The target is a stress-response A/B barrel domain-containing protein from the Terrabacteria group.

Target sequence: MIRHIVAWNFREEFSEEENKKYAEEIKRELENLKNLIDGIVSLEVLIKPMFSSDADILLDSVFVSEEAYKAYQTHPEHVRVGTDIVRPRTCNRRCLDFYVNE

Starting minibinder: QSALEIARMREEFERTVEEASAEHGEEFEELRPNLEEMAADPRGIADALASARGILEALDNDELV

In silico complex, binder last:
Amino acid sequence: MIRHIVAWNFREEFSEEENKKYAEEIKRELENLKNLIDGIVSLEVLIKPMFSSDADILLDSVFVSEEAYKAYQTHPEHVRVGTDIVRPRTCNRRCLDFYVNE
Amino acid sequence: QSALEIARMREEFERTVEEASAEHGEEFEELRPNLEEMAADPRGIADALASARGILEALDNDELV
């Protein structure tokens, strides 16, 4: 299994009100990919950072295999959400990809 | 989709994939087989082209999701 964690910040040009709206949209659109793409064990988006958090948004996902993870990356629905929803509103991307040991 | 539209999208797909491979090397090459599998079906070429363009843009900006 593959664990795929991505963290972002909001872009500086947006207001707090806009960022709250965008966070809710990002969460909704990314979490809906569980319904559209096979091979996702779990996918959760966290949009309520604690005071100690450097990041504003966290994607925490698990895939059944490397093959499922690569299929997710190339899937048209995932590419649409990344291009139209996530990237226009976020910056400072950090990604952690790990094999999950049993 | 007409045969001419499919042929045009296939040419654009090949150009996009060649550009992504030249610019991003191994990082792109790990995803290339999935894109080519999508493109092998004429009914999938529009999706394959859209995915290839989106991935190239994401790699150009260091923004894979």
């Amino acid at each position: 299994m593959i664990r795929h964690i991505v963290a972002w910040n909001f872009r500086e040009e947006f207001s707090e009100e806009e960022n709250k709206k965008y966070a809710e949209e990002i969460k909704r659109e990314l979490e809906n990919l569980k319904n559209l793409i096979d091979g996702i064990v779990s996918l959760e988006v966290l949009i309520k950072p604690m005071f100690s958090s450097d990041a504003d948004i966290l994607l925490d996902s698990v895939f059944v295999s490397e093959e499922a993870y690569k299929a997710y990356q190339t899937h048209p629905e995932h590419v649409r959400v990344g291009t139209d929803i996530v990237r226009p509103r976020t910056c400072n991307r950090r990604c952690l990809d790990f094999y999950v040991n049993e | 989709q007409s045969a001419l539209e499919i042929a045009r999208m296939r040419e654009e797909f090949e150009r996009t994939v060649e550009e992504a491979s030249a610019e991003h090397g191994e990082e792109f090459e790990e995803l290339r087989p999935n894109l080519e599998e999508m493109a092998a079906d004429p009914r999938g070429i529009a999706d394959a082209l859209a995915s290839a363009r989106g991935i190239l843009e994401a790699l150009d900006n260091d923004e894979l999701v």

All structures and changes in binding described here are computed predictions, unconfirmed by measurement.

## Mutant 1: L56Y

Does L56Y damage binding relative to the starting design?

Prediction: It doesn't; binding improves.

Neither leucine nor tyrosine at this position in binder helix 3 makes steady contact with the target. Binder V65 newly packs against target L30, but the contacts offer no direct explanation for the gain. This mutant becomes the template, the best design so far, on which further substitutions are made.

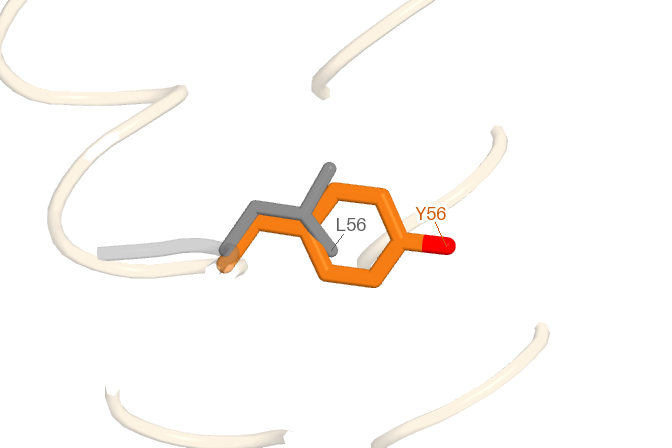
L56Y, with the old side chain gray and the new one orange; target residues, blue in close-ups, are too distant to appear. These views use one predicted model apiece and draw its polar contacts as dashes; the text follows the consensus of the predictions, so the two can differ.

## Mutant 2: L31Q

Is L31Q a gain or a loss for binding?

Prediction: Seemingly a large loss.

L31, in binder helix 2, rests against target K70, Q73 and T74. With glutamine, no reliable bound arrangement emerges. A polar amide probably suits the carbon-rich parts of those side chains poorly. The template stays.

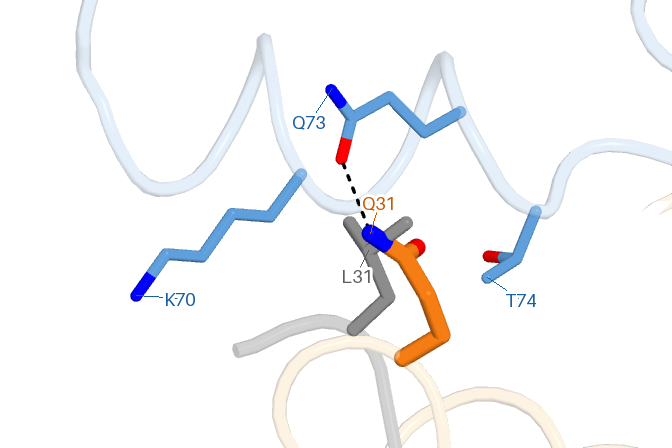
L31Q beside target K70, Q73 and T74.

## Mutant 3: L31A and E63A

Does the L31A/E63A mutant bind more tightly than the template?

Prediction: No; binding is far weaker.

Alanine is too short to reproduce L31's packing, and it cannot form the salt bridges from E63, in the binder's tail, to target R11 and R87. The binder's placement becomes uncertain. Either substitution could be responsible, and neither is kept.

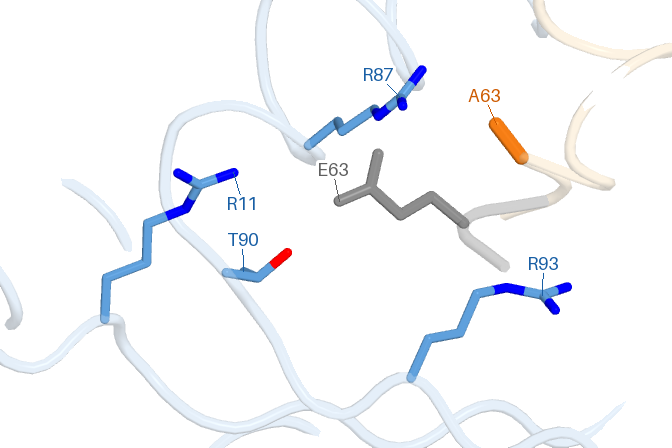
E63A with target R11, R87, T90 and R93.

## Mutant 4: E63Q and V65Q

Do E63Q and V65Q leave affinity intact?

Prediction: Yes, affinity is about the same.

Binder Q63 gives up both salt bridges but packs against target R87 and R93, while binder D62 loses its bridge to R93. Binder Q65 trades valine's packing on target W8 for a hydrogen bond, retaining contact with H78 and V86 but not L30 or G82. Gains may offset losses. The template is unchanged.

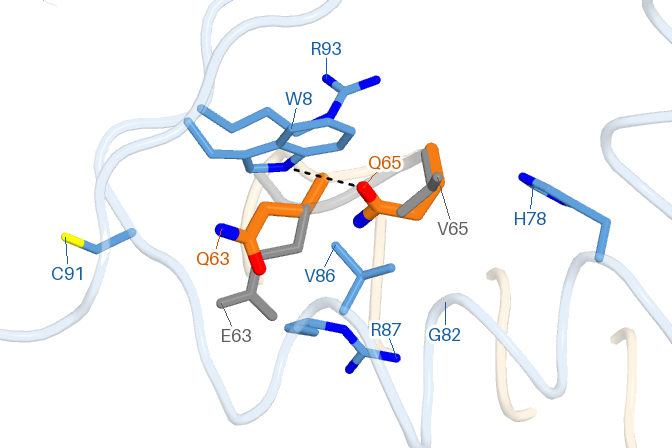
E63Q and V65Q among target W8, H78, V86, R87 and R93.

## Mutant 5: L31Y and A50Y

Does the L31Y/A50Y mutant retain less affinity than the template?

Prediction: No, it holds more.

Binder Y31 covers the same target residues as leucine. In binder helix 3, A50 only grazes target V79, whereas Y50 lies against P76, V79 and R80 and hydrogen-bonds to the R80 backbone. That broader contact plausibly helps, although the substitutions are not separated. Both enter the template, even though binder E63 loses its bridge to target R11.

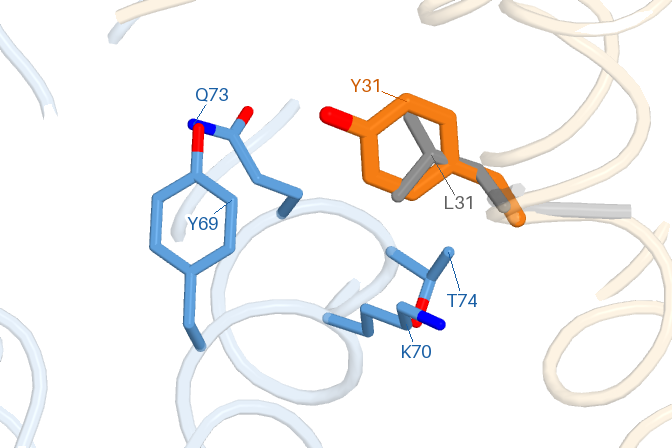
L31Y with target Y69, K70, Q73 and T74.

## Mutant 6: Y50F and E57D

Is Y50F with E57D positive, negative or null for affinity?

Prediction: Strongly negative, most likely.

Binder F50 preserves the ring's packing but lacks the hydroxyl that bonds to target R80. In the same helix, E57 packs against target R87 and forms a salt bridge with it; aspartate, one carbon shorter, does neither. Either loss could matter, and both substitutions are dropped.

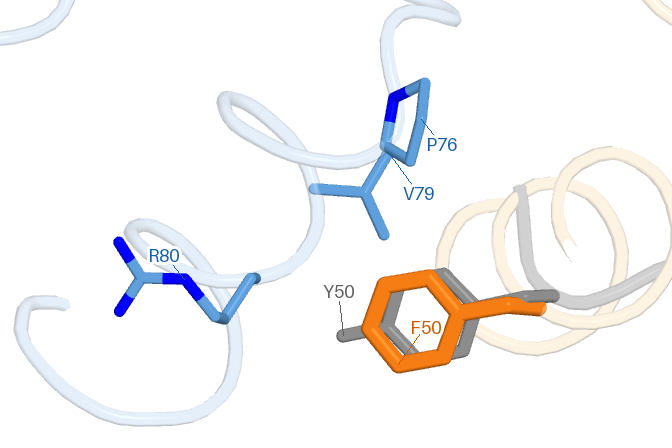
Y50F beside target P76, V79 and R80.

## Mutant 7: Y31L and G44S

Do Y31L and G44S damage binding?

Prediction: They don't; binding improves.

The restored binder L31 again meets target K70, Q73 and T74, and binder E63 regains its bridge to target R11. Binder position 44, in a loop, has no steady target contact before or after. Leucine may fit better, or serine may steady the loop, but the contacts cannot decide this. Both are carried forward.

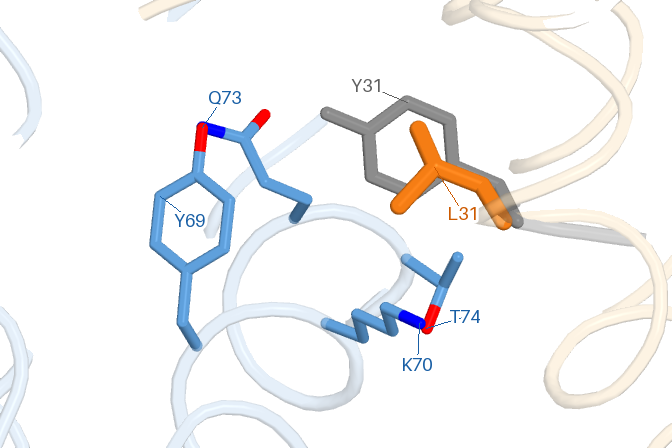
Y31L with target Y69, K70, Q73 and T74.

## Mutant 8: D62N

Would you call D62N a gain or a loss for binding?

Prediction: Seemingly neither; a wash.

In the binder's tail, D62 forms a salt bridge with target R93. Asparagine, similar in size but neutral, makes a hydrogen bond instead. A polar contact appears sufficient here. The template keeps D62.

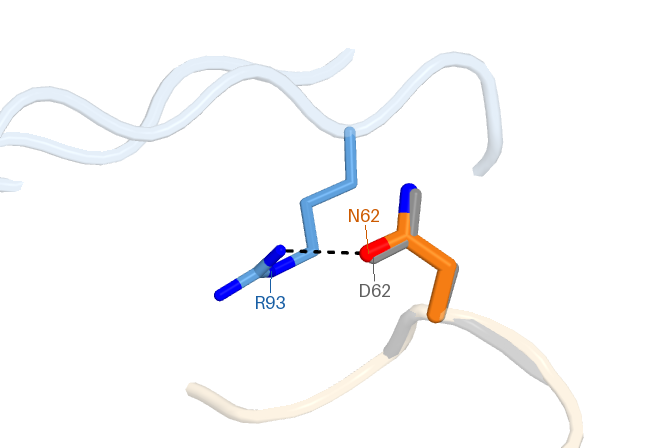
D62N next to target R93.

## Mutant 9: N34A and Y50H

Does the N34A/Y50H mutant bind more tightly than the template?

Prediction: No; binding is much weaker.

In binder helix 2, N34 touches target K70 and T74, while alanine reaches only T74. Binder H50 retains target P76 and V79 but misses R80, which Y50 now contacts through packing alone. Both smaller side chains cover less of the target, which may explain the loss. Neither is adopted.

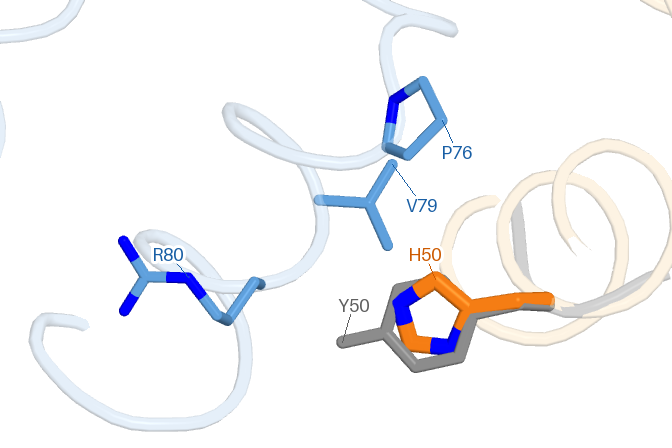
Y50H with target P76, V79 and R80.

## Mutant 10: L35Y and L64F

Does affinity survive L35Y and L64F intact?

Prediction: No, affinity drops sharply.

L35, in binder helix 2, packs against target T74. L64, in the tail, touches target Q73 and hydrogen-bonds through its backbone to R93. With both aromatic replacements, the complex cannot be modelled reliably. One or both rings may be too bulky. The leucines remain.

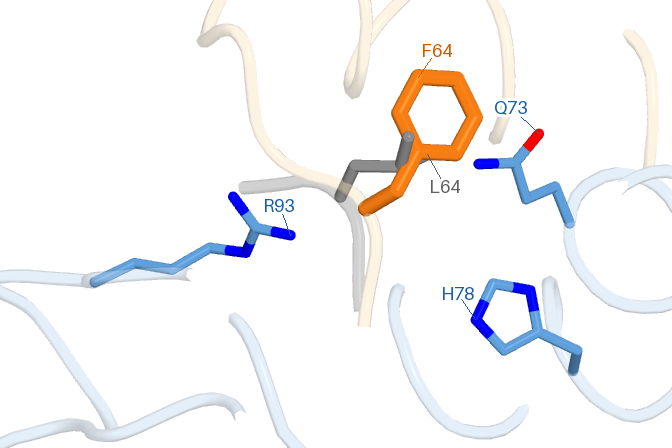
L64F with target Q73, H78 and R93.

## Mutant 11: D41N and D62N

Does the D41N/D62N mutant retain less affinity than the template?

Prediction: No, it retains about the same.

Binder loop position 41 makes no lasting target contact in either form, and binder N62 again hydrogen-bonds to target R93. Both negative charges seem dispensable, but removing them brings no advantage, so the template stands.

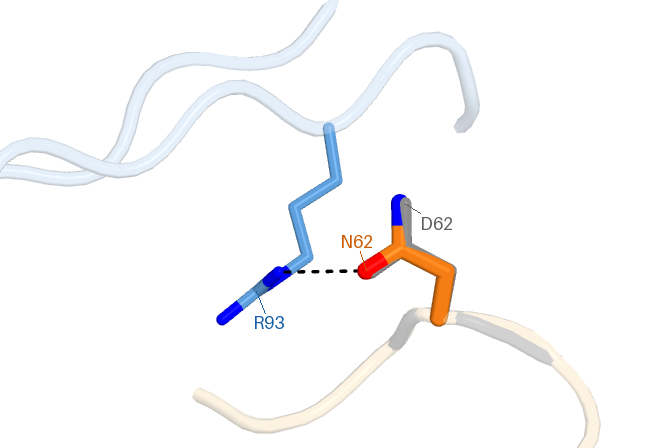
D62N beside target R93.

## Mutant 12: T16V

How would you rate T16V for affinity: positive, negative or null?

Prediction: Null, most likely.

In binder helix 1, valine replaces threonine's hydroxyl with a methyl group. Neither residue engages the target, consistent with the lack of effect. T16 is retained.

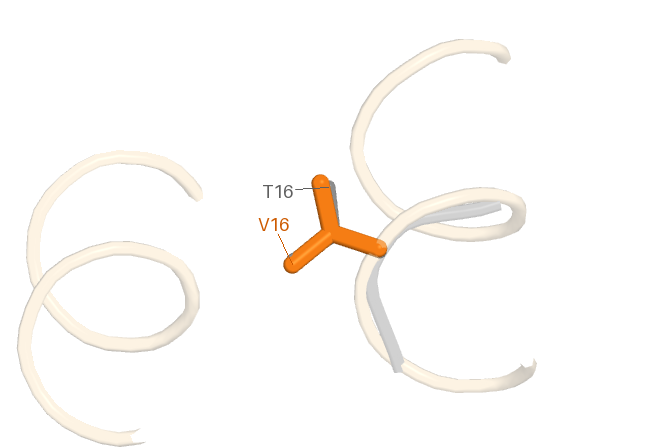
T16V, with no target residue near enough to draw.

## Mutant 13: D41N

Does D41N alone damage binding?

Prediction: It doesn't; binding is stable.

Neither the acid nor the amide holds a contact from this binder loop to the target. The result agrees with mutant 11, and the template is unchanged.

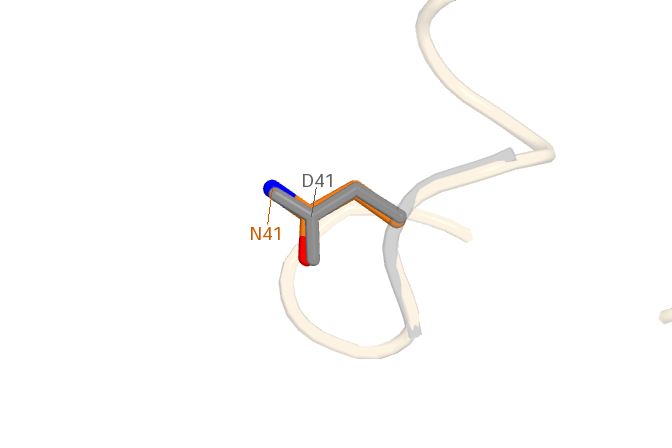
D41N, with no target residue close enough to show.

## Mutant 14: N34H

In your view, is N34H a gain or a loss for binding?

Prediction: Seemingly a loss.

Binder H34 keeps asparagine's contacts with target K70 and T74, adds packing on E67 and A71, and hydrogen-bonds to E67. The contacts do not explain the decline, and they show that touching more residues need not help. N34 stays.

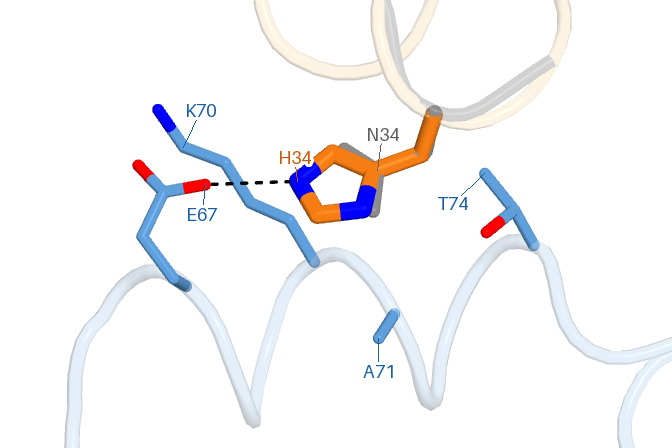
N34H among target E67, K70, A71 and T74.

## Mutant 15: L31E and E57M

Does the L31E/E57M mutant bind more tightly than the template?

Prediction: No; binding is far weaker.

The binder shifts on the target. Its E31 loses leucine's packing, and its M57 touches target T83 instead of pairing with R87. Binder E30 loses its salt bridge to target K70, and binder D47 approaches the like charge of target E77. Adding charge at a hydrophobic contact and removing it from an ion pair could each contribute. Both substitutions are discarded.

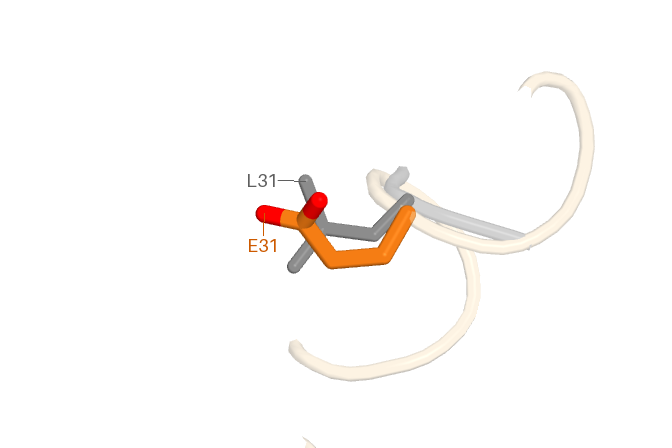
L31E, with the old binder laid onto the new pose and no target residue near enough to draw.

## Mutant 16: E57Y and D62F

Do E57Y and D62F leave affinity intact?

Prediction: No, affinity falls steeply.

Binder Y57 packs against target R87 but cannot form a salt bridge, and binder F62 only brushes target R93. Binder L64 also loses contact with target Q73. Aromatic rings seem poor replacements for this pair of acids, and the template keeps both.

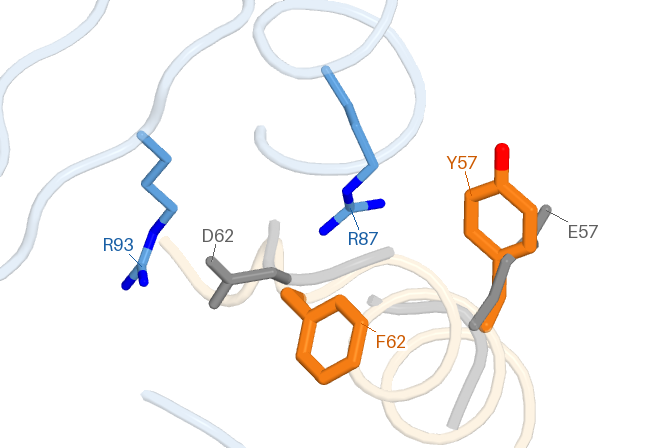
E57Y and D62F with target R87 and R93.

## Mutant 17: E57Y and D62S

Does the E57Y/D62S mutant retain less affinity than the template?

Prediction: Yes, it retains far less.

Binder Y57 and S62 make only glancing contact with target R87 and R93, respectively. A small polar residue at 62 thus offers no rescue. Since D62N is tolerated, suspicion falls on losing E57, although serine may also be too short. Neither substitution is kept.

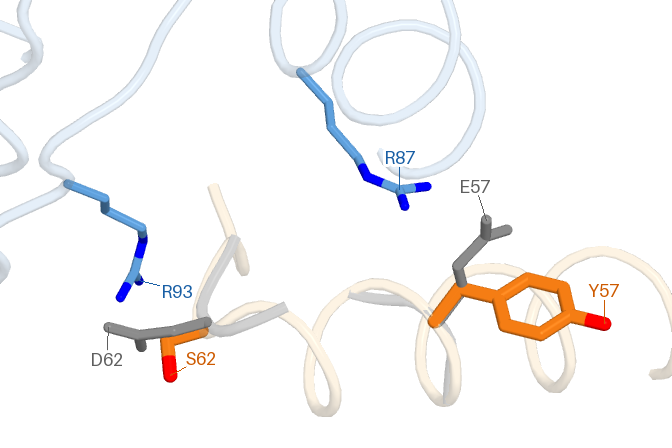
E57Y and D62S beside target R87 and R93.

## Mutant 18: S51I

Is S51I positive, negative or null for affinity?

Prediction: Strongly negative, most likely.

S51, in binder helix 3, hydrogen-bonds to the backbone of target T74. Isoleucine replaces that bond with packing on T74, P76 and V79, while binder D47 and Y50 lose contact with target P76. The branched side chain probably crowds a site suited to a small hydroxyl. S51 remains.

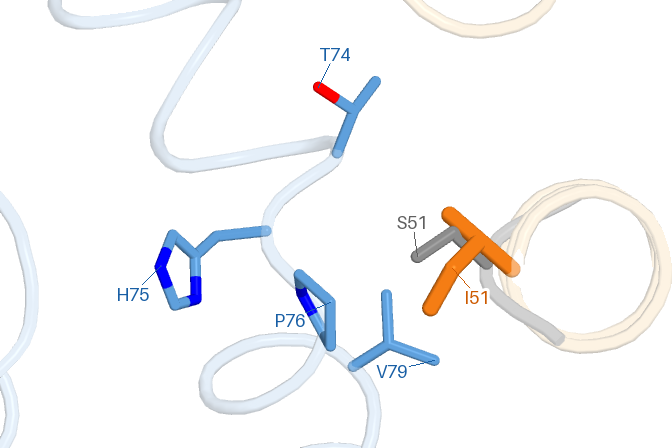
S51I with target T74, H75, P76 and V79.

## What the predictions favor

The best design is mutant 7, carrying G44S, A50Y and L56Y. It is predicted to bind far better than the starting design, with a confidently modelled interface.

Final sequence: QSALEIARMREEFERTVEEASAEHGEEFEELRPNLEEMAADPRSIADALYSARGIYEALDNDELV

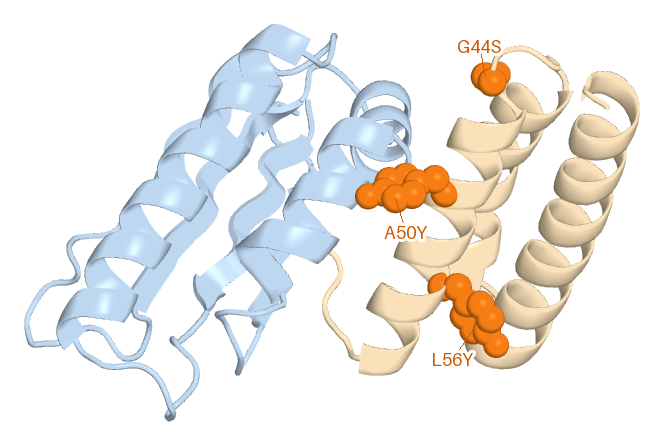
The final complex, with the target pale blue, the binder pale orange and the side chains that differ from the start as orange spheres.

Around target K70, Q73 and T74, the predictions favor hydrophobic packing from binder position 31: leucine serves, tyrosine is tolerated, and every mutant with glutamine, alanine or glutamate fares badly. Binder L35 and I55 also cover T74. Asparagine is preferred to histidine at binder position 34, and a small hydrogen-bonding serine to isoleucine at 51.

The patch at target P76, V79 and R80 appears to welcome the broad ring of binder Y50. Target R87 seems to want the reach and charge of binder E57, although neither binder position is ever changed alone. The tail is more forgiving, accepting asparagine at 62 and paired glutamines at 63 and 65. Binder Y56 helps without steady target contact, for reasons that remain unclear.

The predictions argue against polar or charged replacements for L31, giving up E57, and added bulk at 34, 51, or 35 and 64 together.